Interviewer: The target is an ABM domain-containing protein: MSVVRIVRFKADPADTEEMLVRRAAMVDVVRAKVPGLVEARLSRLEDGTWMDQWHYRTPEDAAAAVADADRHPEVRAAFALVTDPVGEMAEIVDVR

The starting antibody Fv, numbered sequentially along each chain, is: VH: EVQLVESGGGLVQPGGSLRLSCAASGFDFYFLSMSWVRQAPGKGLEWVSVINILESPLYADSVKGRFTISRHNSKNTLYLQMNSLRAEDTAVYYCARLPDDTNVWGQGTTVTVSS VL: DIVMTQSPSFLSASVGDRVTITCRASQGVNDEDFAWYQQKPGKAPKLLIYAASNLQSGVPSRFSGSGSGTEFTLTISSLQPEDFATYYCQQYNELGIITFGQGTKLEIK

The predicted pose of the binder on its target:
């Protein structure tokens, strides 16, 4: 059963380019540890809030990806530019 | 200076409840994984619970359903709500940041569960 | 659950000795998920070795870690008076569940 972890967060607009660089490194590290990470899609909402959607093959992959993710300097570096992260899990029911 | 300070330990009867607190200073932990680890008198270390970077908790089997880990990010404080306490829960409870190069432990707070 | 078994449980040694402590896991453990701790009486544990072989900042070079899979070793090359303590191994599983070994108490002879 495919799942997506949805994280909404804020970031200083002046940090956008650096945040994207750090995020790329974080995605690479997590994907290397958890091959079940299918896609990481980052969107910006109308109010400027960011929404990050990480698609995993299984709920177990999603759990493994976050379990001790902050052991990696790349993960900590990415989160250092982020405030008020709020996460939720959803089942992917339909993709076209 | 980085510090973790636990509080809220004490004497409680079996079946009772207690809430432990862990205050952090010298760093912000609101996005970091934080753990509770306990040590019964004369015994080894036992991991109790972790709350991860996205607030998803995990628990040791011995405490599942009875203990709840949580945190208050703006207060830089970690909590452990302990319900349905048993004699075997008697221990020093440590608040800890366990991953690698950021490892930090508090001094511990003592919980005694006795009639 | 992965069971971590340390040997020996007690060790008596003299200053200057080479000391070896072994931790055996009931299942294979990724080296990156394995650590050693030192604990002195009345104190919180202190990280010595992370990722099986990496020395934590501020830890003396006489401490070293080795091993992989199901068997890991902590070595103290020349025992010092301040090394008398209890030593614990620790692992993370893929779900983030953590277990410690039962401990090895090292006493001065």
């Amino acid at each position: 059963m495919s799942v997506v972890r949805i994280v909404r967060f804020k970031a200083d607009p002046a940090d956008t380019e650096e945040m994207l660089v750090r995020r790329a490194a974080m995605v690479d590290v997590v994907r290397a540890k958890v091959p079940g990470l299918v896609e990481a899609r980052l969107s910006r909402l109308e109010d400027g809030t960011w929404m990050d959607q990480w698609h995993y093959r299984t709920p177990e992959d999603a759990a493994a990806a976050v379990a001790d993710a902050d052991r990696h300097p790349e993960v900590r570096a990415a989160f250092a530019l982020v405030t008020d992260p709020v996460g939720e899990m959803a089942e992917i029911v339909d993709v076209r | 200076e980085v510090q973790l300070v636990e509080s809220g330990g004490g004497l409680v009867q079996p079946g009772g409840s207690l809430r432990l607190s862990c205050a952090a200073s010298g760093f912000d932990f609101y996005f970091l994984s934080m753990s509770w680890v306990r040590q019964a008198p004369g015994k080894g270390l036992e991991w109790v619970s972790v709350i991860n970077i996205l607030e998803s908790p995990l628990y040791a089997d011995s405490v599942k359903g009875r203990f709840t880990i949580s945190r208050h990010n703006s207060k830089n404080t970690l909590y452990l709500q302990m319900n349905s306490l048993r004699a075997e829960d008697t221990a020093v409870y440590y608040c800890a940041r366990l991953p690698d190069d950021t490892n930090v432990w508090g001094q511990g707070t003592t919980v005694t569960v006795s009639s | 659950d992965i069971v971590m078994t340390q040997s020996p449980s007690f060790l008596s040694a003299s200053v200057g000795d080479r000391v070896t402590i072994t931790c055996r896991a009931s299942q294979g453990v990724n080296d990156e998920d394995f650590a050693w701790y030192q604990q002195k009486p009345g104190k919180a544990p202190k990280l010595l070795i992370y990722a099986a072989s990496n020395l934590q900042s501020g830890v003396p070079s006489r401490f070293s870690g080795s091993g992989s899979g199901t068997e890991f070793t902590l070595t103290i090359s020349s025992l010092q008076p301040e090394d008398f303590a209890t030593y614990y191994c620790q692992q993370y599983n893929e779900l983030g569940i953590i277990t410690f070994g039962q401990g090895t108490k090292l006493e001065i002879k």

All structures and binding changes here are computed predictions, not observations.

Does VH L32F strengthen or weaken the complex?

Designer: It is predicted to weaken it greatly. L32, in CDR-H1, rests against the target's helical residue R76. With phenylalanine there is no reliable pose, perhaps because the rigid ring is too bulky. The starting design remains the baseline.

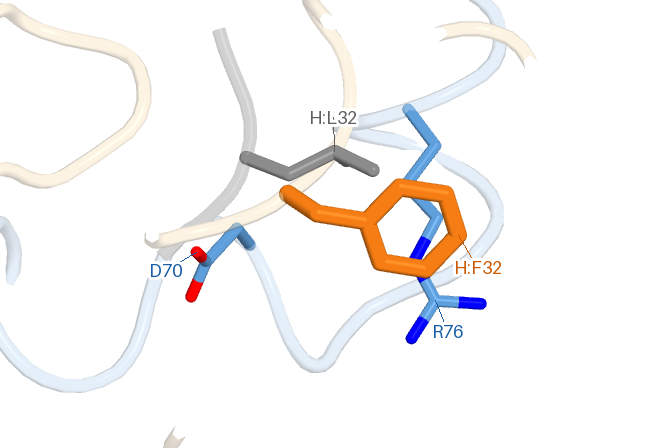
VH L32F near target D70 and R76, with the old side chain gray, the new one orange and target residues blue. Dashes in these pictures mark polar contacts in a single prediction; some don't hold up in repeat predictions, and the text doesn't count them.

Interviewer: Judge VH R97N with VL D33E: does binding drop?

Designer: Yes, predicted binding drops steeply. VH R97 forms a salt bridge with target D70, and VL D33 with target R71. Asparagine gives up the charge, while glutamate lengthens the acid. The variant has no dependable pose, and either replacement could be responsible.

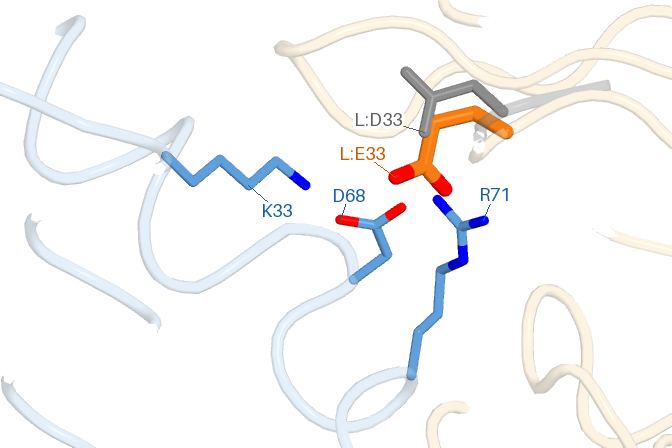
VL D33E, laid onto the earlier pose, near target K33, D68 and R71.

Interviewer: Should I prioritize VH S56E with VL Y92R?

Designer: Yes, predicted binding rises. VH S56 has no stable contact, whereas glutamate pairs with R5 on a target strand. VL Y92 only grazes target D68, whereas arginine forms a salt bridge with it, despite lying near R71. These charge pairs plausibly outweigh the contacts that VH D101 and T102 lose with target R76. Both replacements enter the baseline.

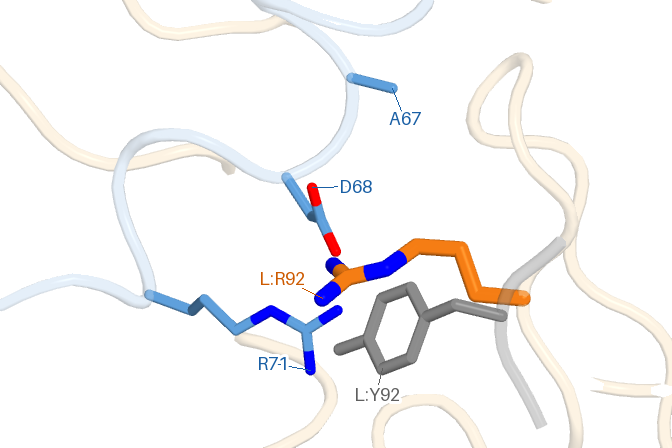
VL Y92R beside target A67, D68 and R71.

Interviewer: Would VH F31Y be a stronger or weaker candidate?

Designer: Neither; it seems equivalent in the model. F31 lies against target R76, F79 and A80, while tyrosine keeps only F79, which may be the contact that matters. The baseline keeps phenylalanine.

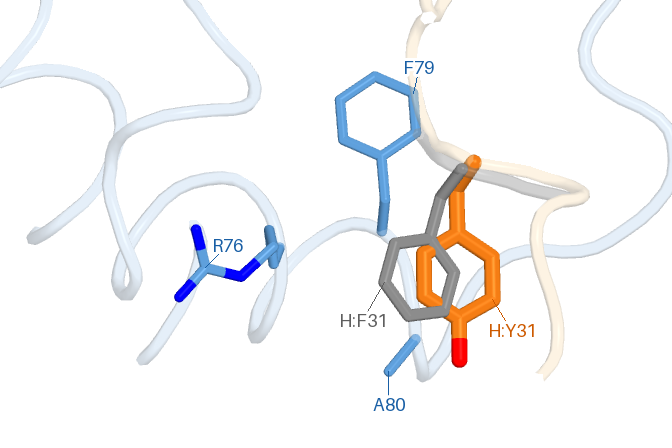
VH F31Y beside target R76, F79 and A80.

Interviewer: What do VH F31K and E56R together do to the complex?

Designer: They weaken it severely in the prediction, leaving no trustworthy pose. Lysine puts a positive charge where F31 meets a largely nonpolar patch beside target R76. Arginine replaces the acid that pairs with target R5. Repulsion is plausible at either site.

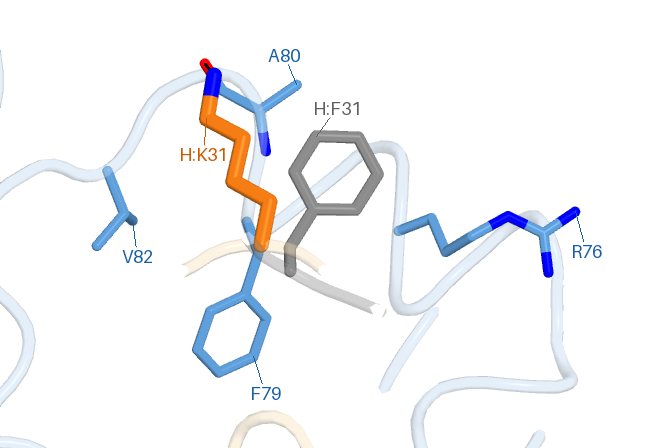
VH F31K near target R76, F79, A80 and V82.

Interviewer: Does binding drop with VL E32I?

Designer: Yes, it is predicted to fall. E32, in CDR-L1, holds target R71 through a salt bridge and a backbone hydrogen bond. Isoleucine merely leans against it, and VL R92 also loses its salt bridge to target D68. This spot appears to prefer an acid, so E32 stays.

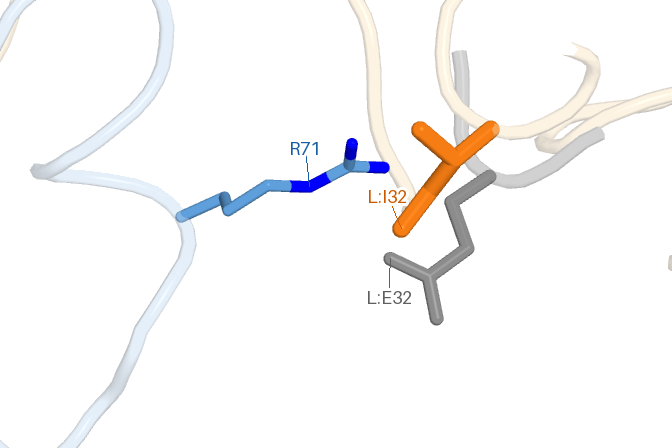
VL E32I beside target R71.

Interviewer: Is VH Y30W with VL R92F worth prioritizing?

Designer: Not particularly; predicted binding is about unchanged. VH Y30 hydrogen-bonds to the backbone of target V82, while tryptophan simply rests against V82 and P85. At VL 92, phenylalanine trades the D68 salt bridge for contact with target D68 and R71, without placing a like charge near R71. Gains and losses may cancel, and neither replacement is kept.

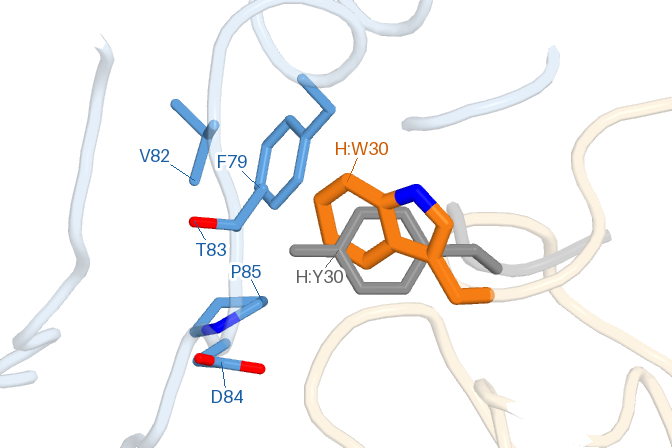
VH Y30W near target F79, V82, T83, D84 and P85.

Interviewer: Would VH F31W with S33K make a stronger or weaker candidate?

Designer: Much weaker, the model suggests. Tryptophan keeps target R76 and F79 but loses A80. S33 hydrogen-bonds to target D70, and lysine adds salt bridges to D68 and D70. Yet the pose shifts, and VH Y30, L32 and I53 lose contacts. The larger side chains may displace the binder at a cost the new charge pairs cannot repay.

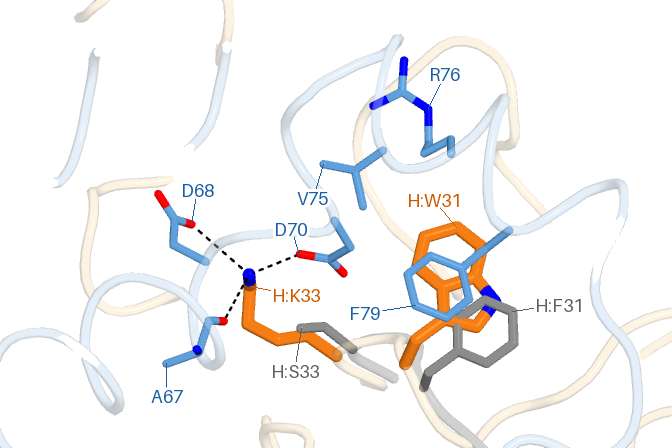
VH F31W and S33K, with the old binder laid onto the new pose, near target D68, D70, R76 and F79.

Interviewer: Does VH F31L strengthen or weaken the complex?

Designer: It strengthens it, by prediction. Leucine keeps only F79 of the ring's target partners, and VH Y30, L32 and I53 lose contacts here too. However, VH L54 gains a backbone-to-backbone hydrogen bond with target G87, and VH E56 settles against R5. The smaller side chain may let CDR-H2 sit closer to the target's strands. F31L joins the baseline.

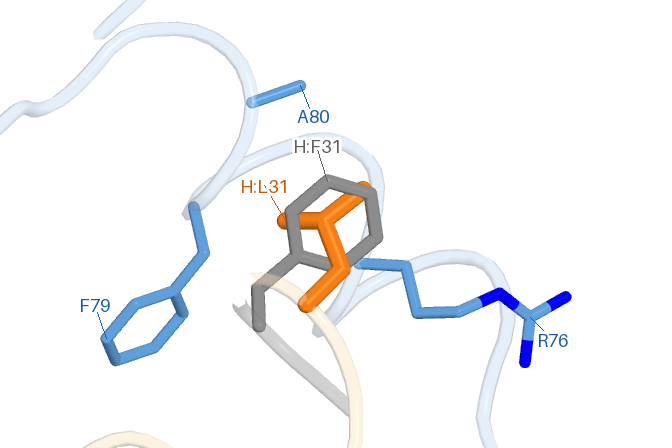
VH F31L beside target R76, F79 and A80.

Interviewer: Judge VH N52Q with L54F: does binding drop?

Designer: Yes, sharply, in the model. Position 52 only brushes the target either way. Phenylalanine at 54 adds target R5 and V66 to leucine's V7 and F79, but the G87 backbone bond disappears and the pose shifts. The ring may push CDR-H2 off the strand, though glutamine could contribute.

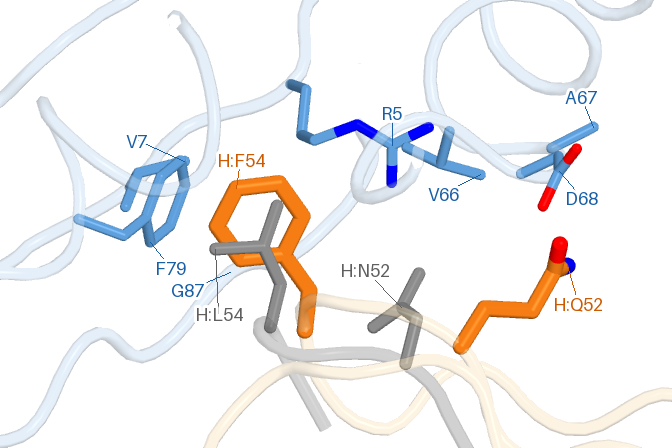
VH L54F and N52Q near target R5, V7, V66, F79 and G87.

Interviewer: Should I prioritize VL R92N?

Designer: No, predicted binding falls. In this baseline, R92 lies against target D68 without a salt bridge. Asparagine makes no lasting contact, and VL E32 loses its salt bridge to target R71. Since phenylalanine is tolerated in an earlier pair, reach may matter here as much as charge.

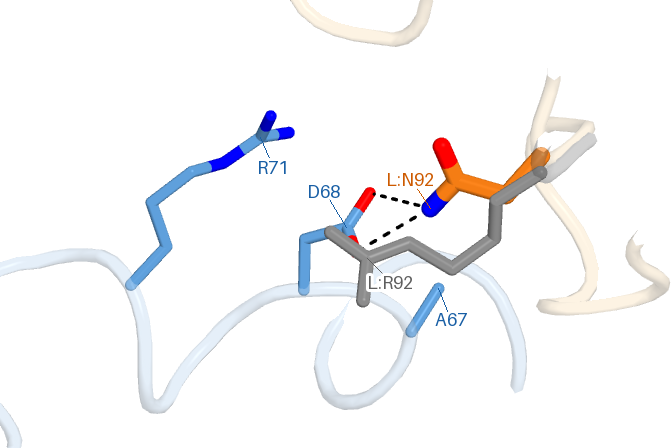
VL R92N beside target A67, D68 and R71.

Interviewer: Is VL D33Q with R92D a stronger or weaker candidate?

Designer: Weaker, the prediction suggests. Aspartate at 92 gives up target D68 and forms a salt bridge with R71. But glutamine at 33 only touches R71, where D33 pairs with its charge, and VL E32 loses its bridge as well. Moving the acid apparently fails to compensate, so the baseline stands.

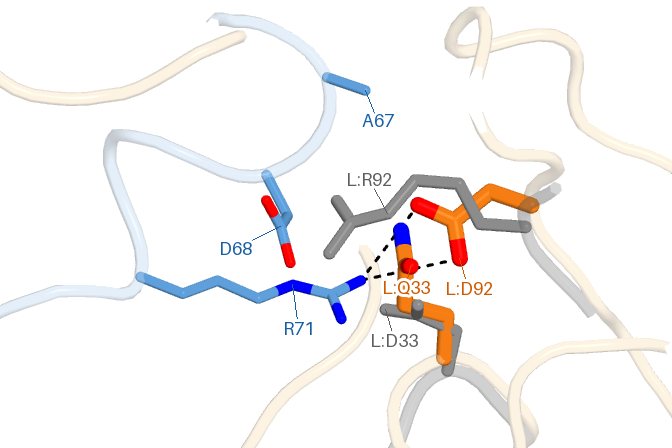
VL R92D and D33Q beside target A67, D68 and R71.

Interviewer: Do VH I53M and E55R strengthen or weaken the complex?

Designer: Together they are predicted to strengthen it. I53 touches only target F79, while the longer, flexible methionine also reaches A69 and D70. E55 hardly meets the target, whereas arginine forms a salt bridge with loop residue D84 and hydrogen-bonds to the P85 backbone. VH L54 gains contact with P85 too. Either replacement could drive the gain, and both enter the baseline.

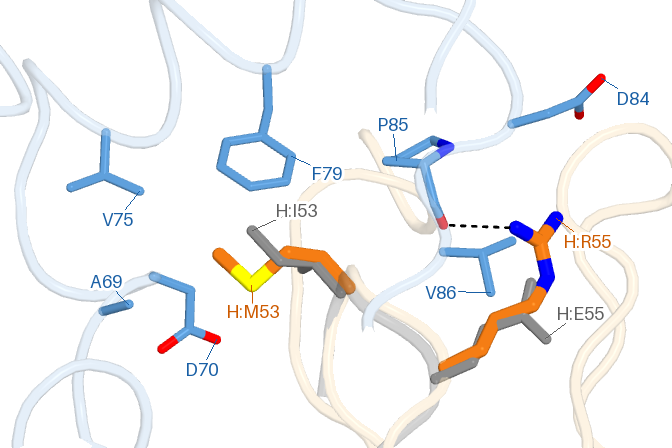
VH I53M and E55R near target A69, D70, F79, D84 and P85.

Interviewer: Does binding drop with VH L32A and M53V?

Designer: Yes, the computed drop is large. L32 now rests against target D70, a contact alanine cannot hold. Valine keeps F79 but loses A69 and D70. VL E32 and R92 also lose their hold on target R71 and D68, so shortening both side chains may loosen the fit along that helix.

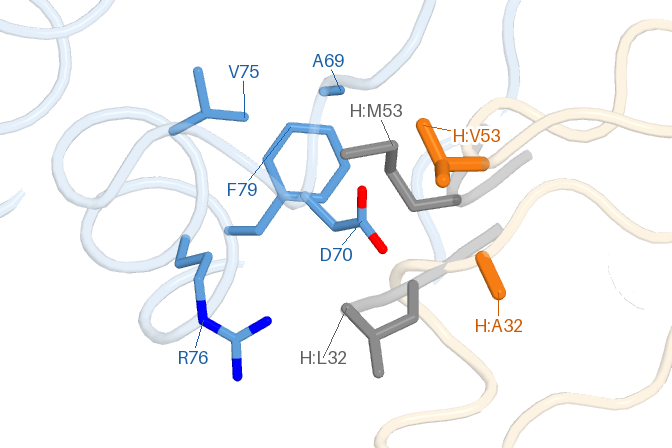
VH M53V and L32A near target A69, D70, V75, R76 and F79.

Interviewer: Would you prioritize VH S33N?

Designer: There is no particular reason to; predicted binding holds about level. Asparagine keeps serine's backbone hydrogen bond to target D70 and adds one to the A67 backbone. Meanwhile VH L31 loses target A80, and VH R55 its bond to P85. It looks like an even trade, so serine stays.

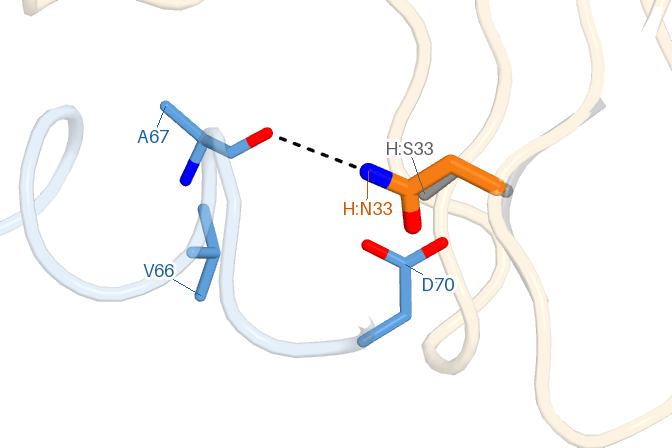
VH S33N beside target V66, A67 and D70.

Interviewer: Which design comes out best overall?

Designer: The one carrying VH F31L, I53M, E55R and S56E with VL Y92R. It has a confidently modelled interface and is predicted to bind far better than the start.

Its sequence is: VH: EVQLVESGGGLVQPGGSLRLSCAASGFDFYLLSMSWVRQAPGKGLEWVSVINMLREPLYADSVKGRFTISRHNSKNTLYLQMNSLRAEDTAVYYCARLPDDTNVWGQGTTVTVSS VL: DIVMTQSPSFLSASVGDRVTITCRASQGVNDEDFAWYQQKPGKAPKLLIYAASNLQSGVPSRFSGSGSGTEFTLTISSLQPEDFATYYCQQRNELGIITFGQGTKLEIK

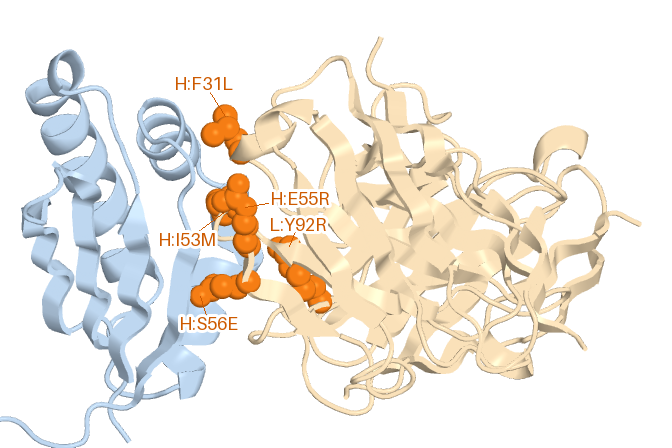
The whole final complex, with the target pale blue, the binder pale orange and side chains that differ from the start as orange spheres.

Interviewer: What does this target want from a binder?

Designer: The predictions favor moderately sized hydrophobic side chains around target F79 and D70: leucine at VH 31, 32 and 54, and methionine at VH 53. VH 54 also bonds through its backbone to target G87, and VH 33 suits a small, neutral polar residue beside D70.

Around that core, they favor complementary charges: VH R55 for target D84, VH E56 for R5, and VL E32 and D33 for R71. VL 92 seems to need enough length to reach target D68, as arginine has. Several of these preferences rest on paired replacements, so individual contributions are uncertain.

They disfavor phenylalanine at VH 32, removing the acids facing target R71, and shortening VL 92. Paired designs also caution against extra bulk at VH 33 or 54, trimming VH 32 and 53, losing VH R97, and positive charges at VH 31 and 56. Added contacts seem of little value when they come with a displaced pose.